# Antibody Fv design against motility protein B

The target was the OmpA-like domain of motility protein B from Escherichia coli O157:H7.

Target sequence: LRIQIIDSQNRPMFRTGSADVEPYMRDILRAIAPVLNGIPNRISLSGHTDDFPYASGEKGYSNWELSADRANASRRELMVGGLDSGKVLRVVGMAATMRLSDRGPDDAVNRRISLLVLNKQ

Starting Fv, numbered sequentially along each chain: VH: QVQLVQSGAEVKKPGSSVKVSCKASGYNFSISLISWVRQAPGQGLEYLGYIIPILNLINYNDKFKGRVTITADKSTSTAYMELSSLRSEDTAVYYCARPTKKDPGTSMGVWGQGTMVTVSS VL: DVVMTQSPLSLPVTLGQPASISCRSSQSLVDSNGNTLLYWFQQRPGQSPRRLIYKASNRDSGVPDRFSGSGSGTDFTLKISRVEAEDVGVYYCMQAIELPLTFGQGTKLEIK

Computed backbone of the complex, before any changes:
Amino acid sequence: LRIQIIDSQNRPMFRTGSADVEPYMRDILRAIAPVLNGIPNRISLSGHTDDFPYASGEKGYSNWELSADRANASRRELMVGGLDSGKVLRVVGMAATMRLSDRGPDDAVNRRISLLVLNKQ
Amino acid sequence: QVQLVQSGAEVKKPGSSVKVSCKASGYNFSISLISWVRQAPGQGLEYLGYIIPILNLINYNDKFKGRVTITADKSTSTAYMELSSLRSEDTAVYYCARPTKKDPGTSMGVWGQGTMVTVSS
Amino acid sequence: DVVMTQSPLSLPVTLGQPASISCRSSQSLVDSNGNTLLYWFQQRPGQSPRRLIYKASNRDSGVPDRFSGSGSGTDFTLKISRVEAEDVGVYYCMQAIELPLTFGQGTKLEIK
Repeated sequence: LRIQIIDSQNRPMFRTGSADVEPYMRDILRAIAPVLNGIPNRISLSGHTDDFPYASGEKGYSNWELSADRANASRRELMVGGLDSGKVLRVVGMAATMRLSDRGPDDAVNRRISLLVLNKQ
Repeated sequence: QVQLVQSGAEVKKPGSSVKVSCKASGYNFSISLISWVRQAPGQGLEYLGYIIPILNLINYNDKFKGRVTITADKSTSTAYMELSSLRSEDTAVYYCARPTKKDPGTSMGVWGQGTMVTVSS
Repeated sequence: DVVMTQSPLSLPVTLGQPASISCRSSQSLVDSNGNTLLYWFQQRPGQSPRRLIYKASNRDSGVPDRFSGSGSGTDFTLKISRVEAEDVGVYYCMQAIELPLTFGQGTKLEIK
């Protein structure tokens, strides 16, 4: 039940080293928020990075922190789009551990968010 | 004006497959939800599943045990429902439906015209 | 699965008189935001279904005001204050609180 949000033109959701959601992806996240409200499932948001070491990570900020910040930035954009507060079960940083299998480890599309649609309880 | 236009009637033999199309116009197909419902002659309505095209998020009614495949082609704004291993009891009108802005999600505010599928020897 | 039970299944009505259709769900249809995820559809002979009421009590655009929906929790009613000839058809309730989406059996409204 895991879904990758990847633009049809393979544009990355984030620039290297940034948790700022790209403007086109912000628009998509805000537009899908009402649709997600309309399904009965709750969701888990996972943030991801490419395999490049985070250059500023020497101060306790690594791809782990970056991926978590990306998930949270995406959660905030969904909330701006009107996502119900109870819809998100959890927010997870995955760093580079879950790269897309059909892409190279440094491919910019690994800078992404994935949605896990959870079974109802 | 939003419209859902479905493919024409089909006559199929038991054991074969049918693929019904549902072409959307007048709204943003990618970020919407398309549901599939069927109605056997003289019977009530039965949910088959839905797709949210931009997420490729798909739900199937488990009653059909993997015989239903729902897809979408964002470039043509067309959703598809394929039913395999056809049986005579699959004879029905198949509908696609979508929500309206007032109630996004799985409520079925706009319906296609229906596609009659007849399964006979 | 949530079971939706309609009554009556057949409803002959004199033209100009009121009609009432009941729908009961096997569990509450109220979500965590307080919305009641119950929907009413009309299917005229030979036509696709048409949504009449969304979220239990809200009429869709173009639906005459003689149609009204009410109820909460598990018990719901669709009322037609004054039946017209064009109201002939089958009426279905549907729940959207959980998947799979499920419909009532339908109520066939006829003019007697």

All structures and binding effects here were computed, not measured, and may be mistaken.

## Round 1: VH 54 and 104

VH Ile54 to Val shortened a CDR-H2 side chain resting on target Ile28, and VH Pro104 to His replaced a CDR-H3 contact with target Pro34. The pair ranked slightly lower than the starting design and was dropped. Both new residues kept those partners, but VH Tyr50 lost target Ile39, a possible source of the small cost.

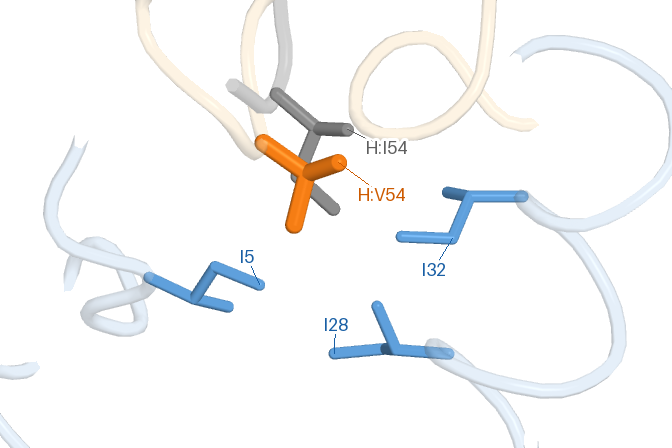
VH Ile54 to Val, with the old side chain in gray, the new one in orange, and target Ile5, Ile28 and Ile32 in blue. Here and below, any dashes link polar atoms that lie close in one sampled model; the discussion ignores those that don't recur across predictions.

## Round 2: VL 33

VL Asn33 to His changed a CDR-L1 residue that hydrogen-bonded to target Asp84. The mutation was expected to hurt and was not kept. The histidine could not be placed reliably, so loss of that bond is only a tentative explanation.

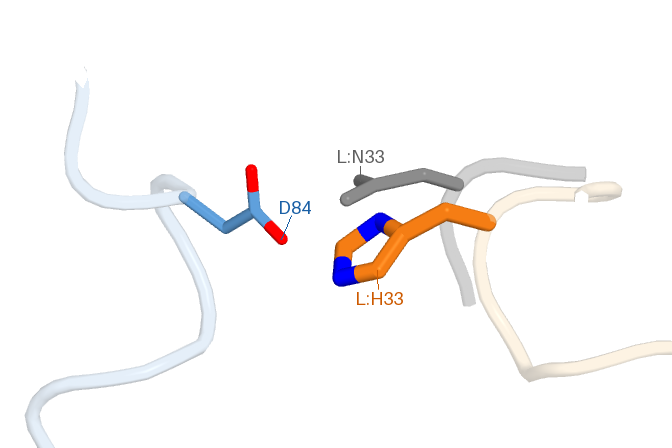
VL Asn33 to His beside target Asp84.

## Round 3: VH 50

VH Tyr50 to Met removed a CDR-H2 ring lying against target Ile39. The ranking hardly moved, and the starting design remained the current lead. Methionine only grazed Ile39, but VH Thr106 picked up that contact, perhaps compensating.

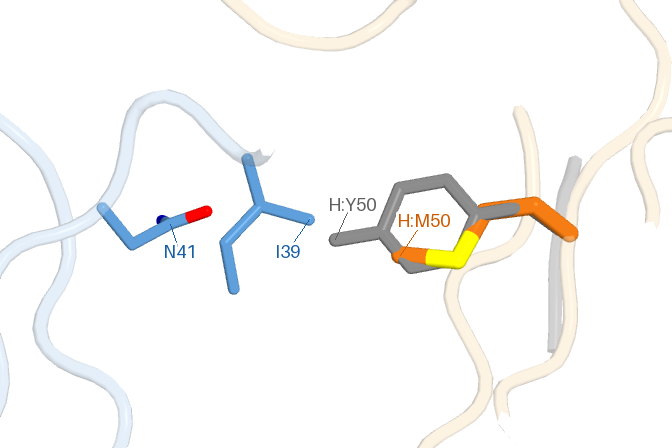
VH Tyr50 to Met near target Ile39 and Asn41.

## Round 4: VH 100

VH Thr100 to Asp added a charge at a CDR-H3 position with no lasting target contact. The variant came out about level in the prediction and was set aside. Aspartate did not engage the target either, which probably explains the indifference.

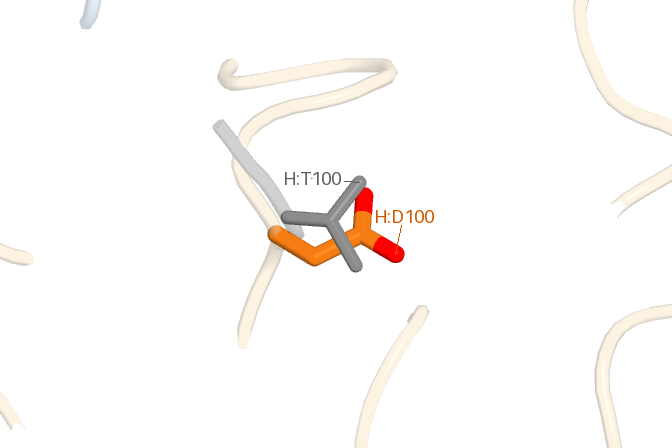
VH Thr100 to Asp, with no target residue near enough to draw.

## Round 5: VL 99

VL Leu99 to His replaced a CDR-L3 side chain packed against target Pro40. This design was predicted to bind more tightly and became the current lead. The pose shifted: His99 settled against target Asn119, while VH Tyr50 and Asn59 gained hydrogen bonds to target Asn41 and Asn119, respectively. The polar ring seems to have favored a placement that satisfied these two target amides.

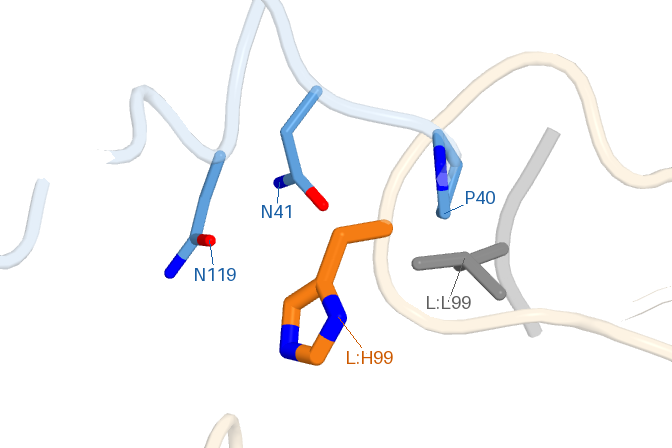
VL Leu99 to His among target Pro40, Asn41 and Asn119.

## Round 6: VH 56 and VL 33

VH Asn56 to Asp altered a CDR-H2 residue without a steady partner, and VL Asn33 to Asp altered the one bonded to target Asp84. Together they came out behind in the prediction and were discarded. Asp33 hydrogen-bonded to target Ser85 and the Gly86 backbone instead. VH gained packing at target Gly38 and Ile39 but lost contacts with Ile28, Ala31 and Val35, possibly a poor trade.

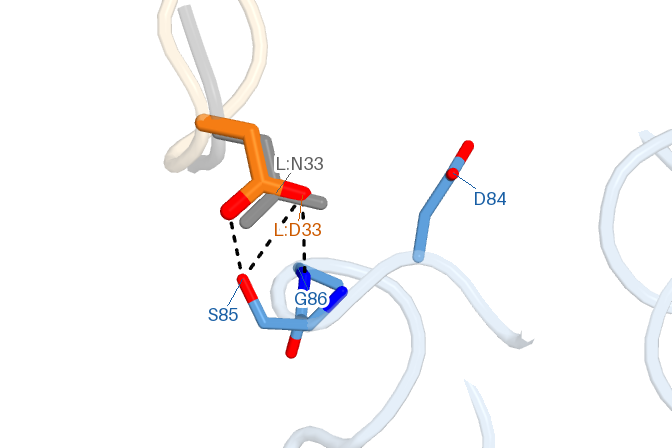
VL Asn33 to Asp near target Asp84, Ser85 and Gly86, with the old binder overlaid on the new pose.

## Round 7: VH 30 and VL 37, 97 and 99

VH Ser30 to Ala and VL Leu37 to Gln changed residues without regular target contacts. With them came VL Ile97 to Val, at the edge of target Pro40, and VL His99 to Leu, against target Asn119. The set ranked lower and was dropped. Although the Val97 backbone bonded to target Lys120, Leu99 returned to Pro40, the pose shifted, and VH Tyr50 lost its bond to target Asn41. Undoing round 5 was the likeliest cause, though not an isolated one.

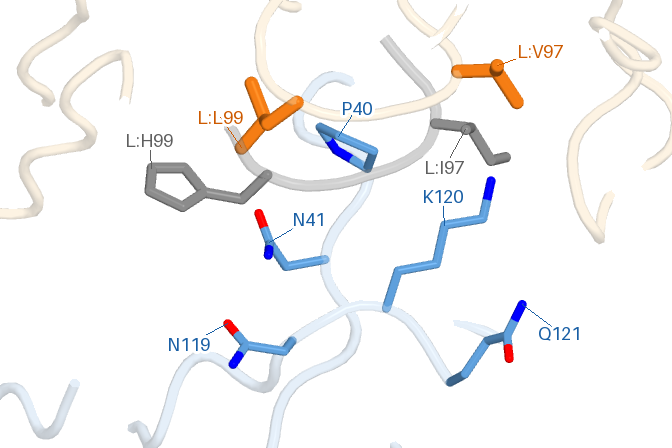
VL His99 to Leu and Ile97 to Val, with target Pro40, Asn41, Asn119, Lys120 and Gln121.

## Round 8: VH 56 and 59, VL 33 and 97

VH Asn59 to Gln lengthened a CDR-H2 residue bonded to target Arg2 and Asn119, and VL Asn33 to Tyr replaced the partner of target Asp84. VH Asn56 to Tyr and VL Ile97 to Gln changed positions with little or no contact. By the model, this design was less likely to bind, so the current lead stayed. The pose moved, and neither Gln59 nor Tyr33 kept the old hydrogen bonds, suggesting that the shorter side chains fitted better.

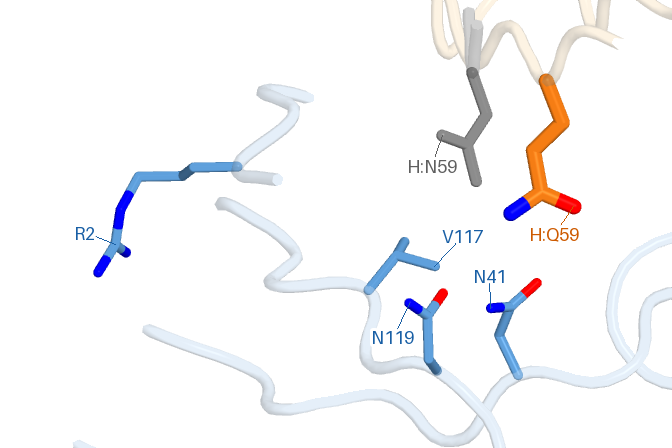
VH Asn59 to Gln near target Arg2, Asn41, Val117 and Asn119.

## Round 9: VH 55 and 104

VH Leu55 to Ile, in CDR-H2, and VH Pro104 to Leu reshaped the contacts with target Ile32 and Pro34, respectively. The pair came out ahead in the prediction and was carried forward. The partners were unchanged, so the contacts did not explain the gain. A closer fit to the hydrophobic helix is plausible, but neither mutation was tested alone.

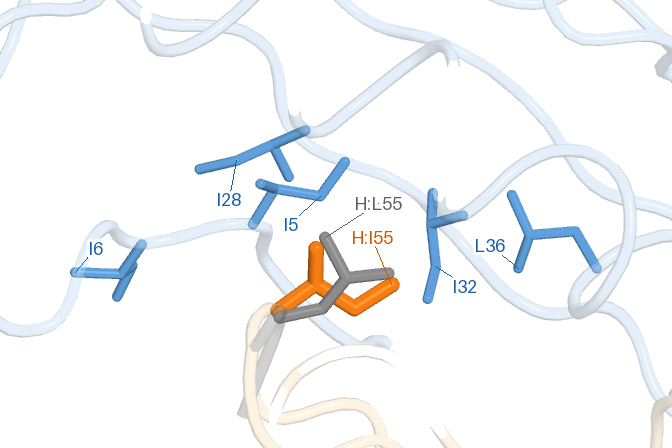
VH Leu55 to Ile among target Ile5, Ile6, Ile28, Ile32 and Leu36.

## Round 10: VH 105

VH Gly105 to Ser added a side chain where CDR-H3 brushed target Val35 and Gly38. Predicted binding was essentially unchanged, and the variant was not adopted. Serine packed against Gly38 and VL Asp1 formed a salt bridge with target Lys120, but VH Ile31 lost target Ala31, perhaps offsetting both.

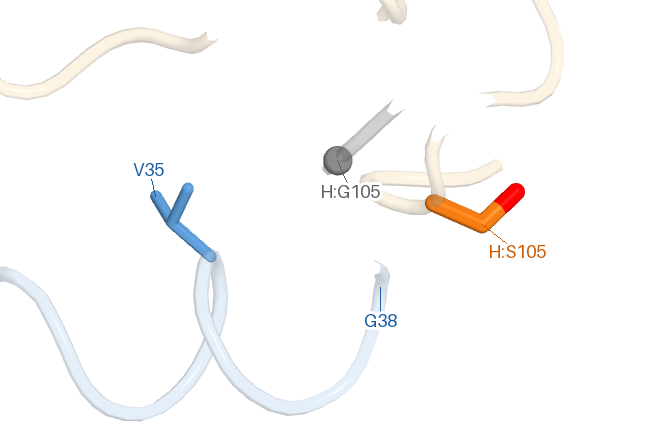
VH Gly105 to Ser beside target Val35 and Gly38.

## Round 11: VH 55 and 109

VH Ile55 to Leu reverted the residue on target Ile32, while VH Gly109 to Ala changed a CDR-H3 position with no stable contact. The combination was predicted to bind more weakly and was dropped. Leu55 reached target Ile5 as well as Ile32, but VH Thr106 lost its hydrogen bonds to the target Gly38 backbone. With round 9, this hinted at a preference for beta-branched isoleucine, although Ala109 may have contributed.

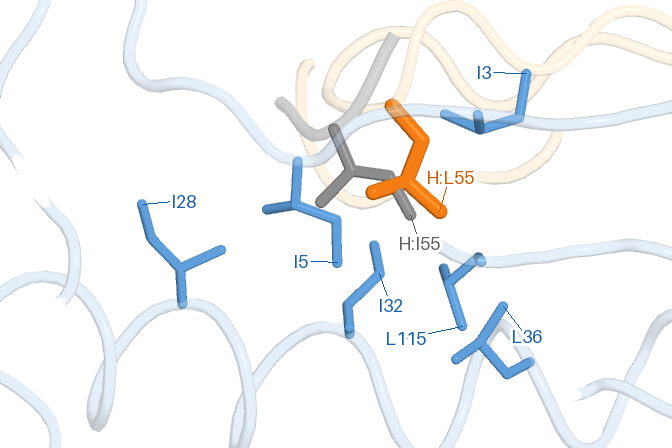
VH Ile55 to Leu among target Ile3, Ile5, Ile28, Ile32, Leu36 and Leu115.

## Round 12: VH 30 and 56, VL 33 and 97

VL Asn33 to Asp changed the partner of target Asp84, and VL Ile97 to Trp enlarged a residue skimming target Pro40. VH Ser30 to Ala and Asn56 to Asp were peripheral, with Asn56 just reaching target Gln4. The design ranked about even with the current lead, which was retained. Trp97 lay against target Gln121 and made a backbone hydrogen bond to it, while Asp33 sat close to Asp84. Charge repulsion may have cancelled the added contact.

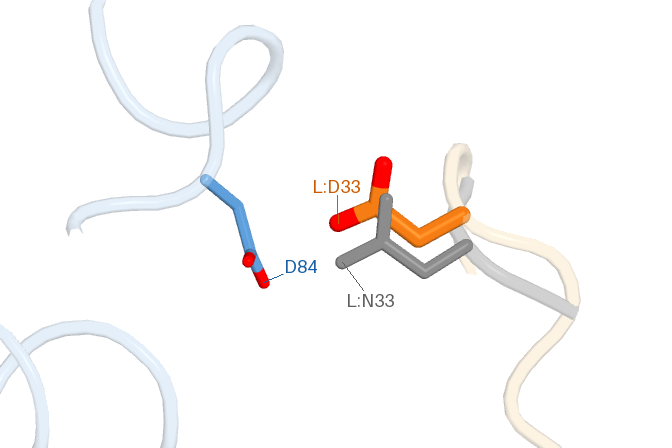
VL Asn33 to Asp beside target Asp84.

## Round 13: VH 105 and 109, VL 33 and 97

VL Asn33 to Asp and Ile97 to Trp, at target Asp84 and near Pro40, were now combined with VH Gly105 to Ser and Gly109 to Ala, where contact was faint or absent. The set was expected to help and became the current lead. Trp97 again engaged target Gln121, and VL Asp1 paired with target Lys120. Asp33 stayed near Asp84 but also hydrogen-bonded to target Ser85 and the Gly86 backbone, at the start of a helix, where a carboxylate is often welcome. These gains may have outweighed the loss of the VH Thr106 bonds to target Gly38, but no single mutation could be credited.

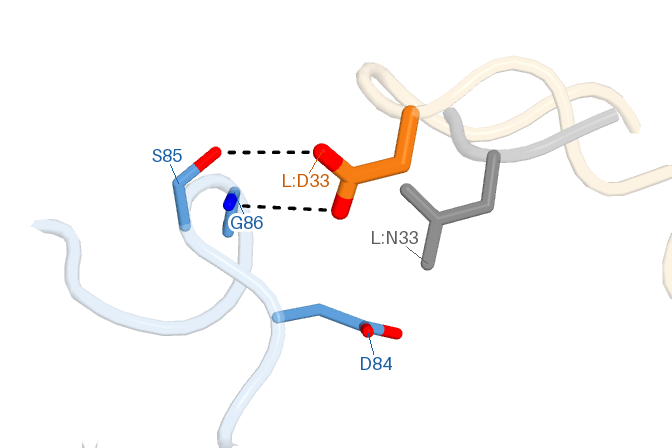
VL Asn33 to Asp with target Asp84, Ser85 and Gly86.

## Round 14: VH 52 and VL 99

VH Ile52 to Trp enlarged a CDR-H2 contact with target Val35. VL His99 to Ser shrank a residue that packed against target Asn119 and made backbone hydrogen bonds with Pro40, Asn119 and Lys120. By the model, the variant was far less likely to bind, and it was discarded. Neither new residue had a dependable position. Crowding at the helix and loss of the histidine ring are both possible causes.

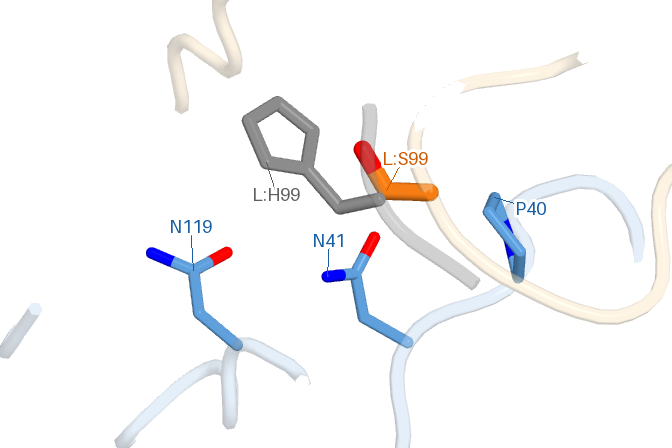
VL His99 to Ser near target Pro40, Asn41 and Asn119.

## Round 15: VH 59 and VL 98

VH Asn59 to Thr removed the amide bonded to target Arg2 and Asn119. VL Glu98 to Val removed a CDR-L3 residue that formed a salt bridge with target Lys120 and bonded to the Gln121 backbone. The pair ranked far lower and was not kept. Both replacements made only glancing contacts, probably because threonine lacked the reach and valine the polarity for those bonds.

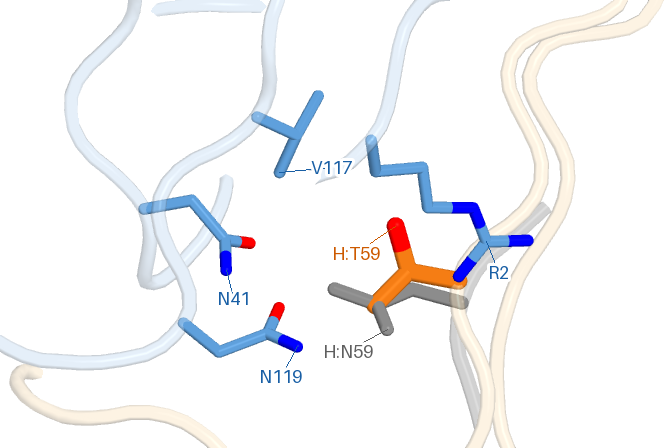
VH Asn59 to Thr near target Arg2, Asn41, Val117 and Asn119.

## Round 16: VH 50 and VL 33

VH Tyr50 to Val replaced a residue packed on target Ile39 and bonded to Asn41, and VL Asp33 to His replaced the partner of target Ser85 and Gly86. Weaker binding was predicted, and the current lead stood. Val50 lost steady contact, while His33 merely rested on target Asp84. Losing hydrogen bonds at both sites apparently cost more than relieving the charge repulsion gained.

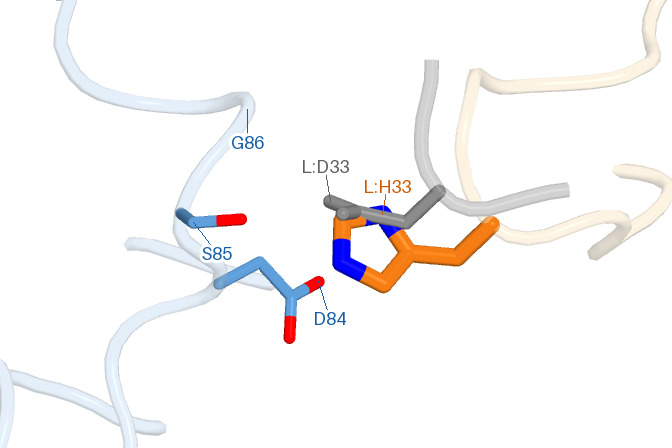
VL Asp33 to His with target Asp84, Ser85 and Gly86.

## Round 17: VH 104 and 105, VL 33 and 99

Four positions reverted: VH Leu104 to Pro and Ser105 to Gly along target Pro34 to Gly38, VL Asp33 to Asn at target Asp84 to Gly86, and VL His99 to Leu at target Asn119. The design came out far behind in the prediction and was dropped. Pro104 kept the helix contacts and Asn33 bonded to Asp84, but the pose shifted, with Leu99 back on target Pro40 and VH Asn59 no longer bonded to Asn119. As in round 7, losing the histidine probably mattered, though the other reversions may have too.

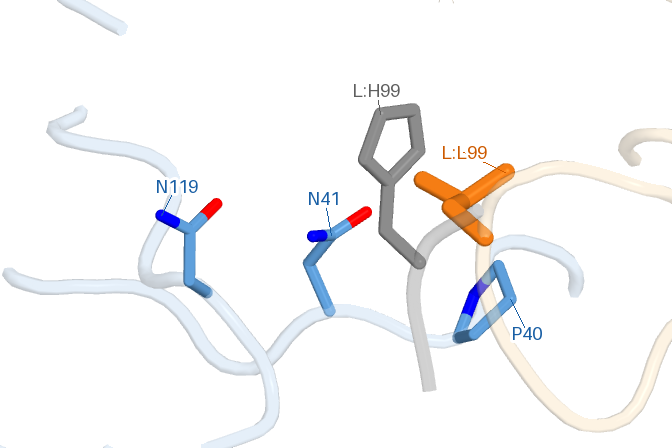
VL His99 to Leu among target Pro40, Asn41 and Asn119.

## Round 18: VH 105

VH Ser105 to Gly removed a side chain lightly touching target Pro34, Asn37 and Gly38. The prediction was about the same, and serine stayed. Glycine made the same faint contacts. Together with round 10, this suggested that the serine added little.

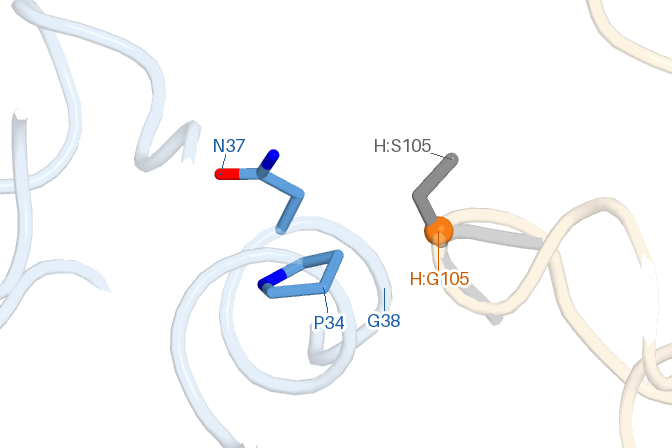
VH Ser105 to Gly beside target Pro34, Asn37 and Gly38.

## Round 19: VH 31 and VL 96

VH Ile31 to Val trimmed a CDR-H1 residue grazing target Ala31 and Val35, and VL Ala96 to Phe enlarged a CDR-L3 residue at the fringe of target Pro40. The pair was expected to hurt and was left out. Phe96 packed against Pro40, but VH Tyr50 lost its bond to target Asn41 and VL Asp1 its salt bridge to target Lys120. The bulky ring may have disturbed these interactions.

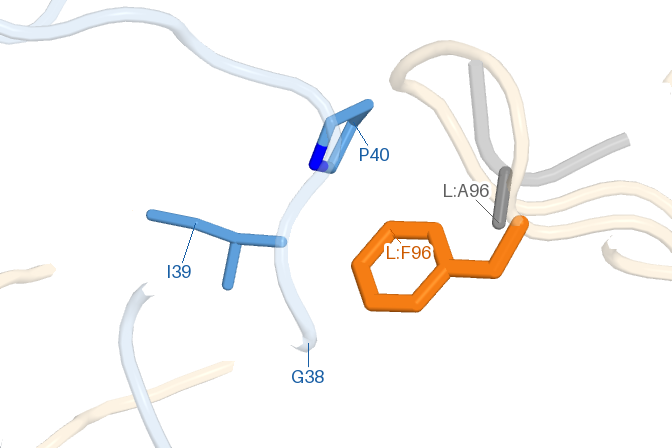
VL Ala96 to Phe near target Gly38, Ile39 and Pro40.

## The resulting design

The best design came from round 13. It carried VH Leu55 to Ile, Pro104 to Leu, Gly105 to Ser and Gly109 to Ala, plus VL Asn33 to Asp, Ile97 to Trp and Leu99 to His. It ranked far higher than the start, with moderate confidence in its predicted interface.

Final sequence: VH: QVQLVQSGAEVKKPGSSVKVSCKASGYNFSISLISWVRQAPGQGLEYLGYIIPIINLINYNDKFKGRVTITADKSTSTAYMELSSLRSEDTAVYYCARPTKKDLSTSMAVWGQGTMVTVSS VL: DVVMTQSPLSLPVTLGQPASISCRSSQSLVDSDGNTLLYWFQQRPGQSPRRLIYKASNRDSGVPDRFSGSGSGTDFTLKISRVEAEDVGVYYCMQAWEHPLTFGQGTKLEIK

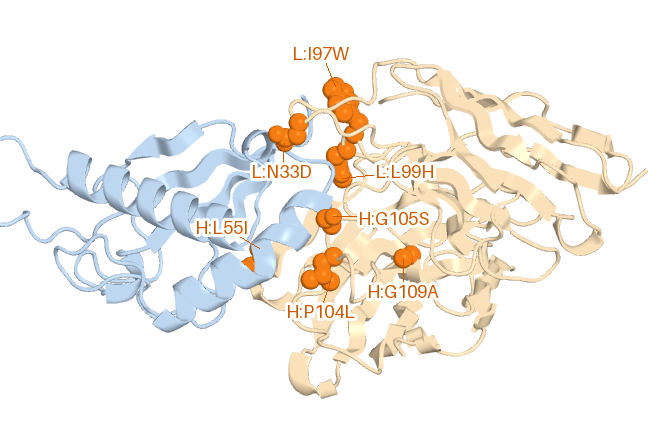
The final complex, with the target in pale blue, the binder in pale orange and the mutated side chains as orange spheres.

## What this target wants from a binder

The predictions favored aliphatic side chains along the target's hydrophobic stretch: VH Ile54 on Ile28, VH Ile55 on Ile32, VH Ile52 on Val35, VH Leu104 on Pro34 and Val35, and VH Leu33 on Ile39.

Beside it, they favored a polar network. VL His99 at target Asn119 had the clearest support, as the only mutation to rank higher on its own. Around it were an aromatic hydroxyl at VH 50 for target Asn41, a short amide at VH 59 for target Arg2 and Asn119, and an acid at VL 98 for target Lys120. VL Trp97 at target Gln121 and VL Asp33 at target Ser85 and Gly86 were favored in only one combination, while VH 105 accepted glycine or serine.

The predictions argued against leucine or serine at VL 99, rings at VL 33, bulky aromatics at VH 52 or VL 96, and giving up the polar bonds of VH Tyr50, VH Asn59 or VL Glu98. Most of these warnings came from combined mutations, so each individual effect remains uncertain.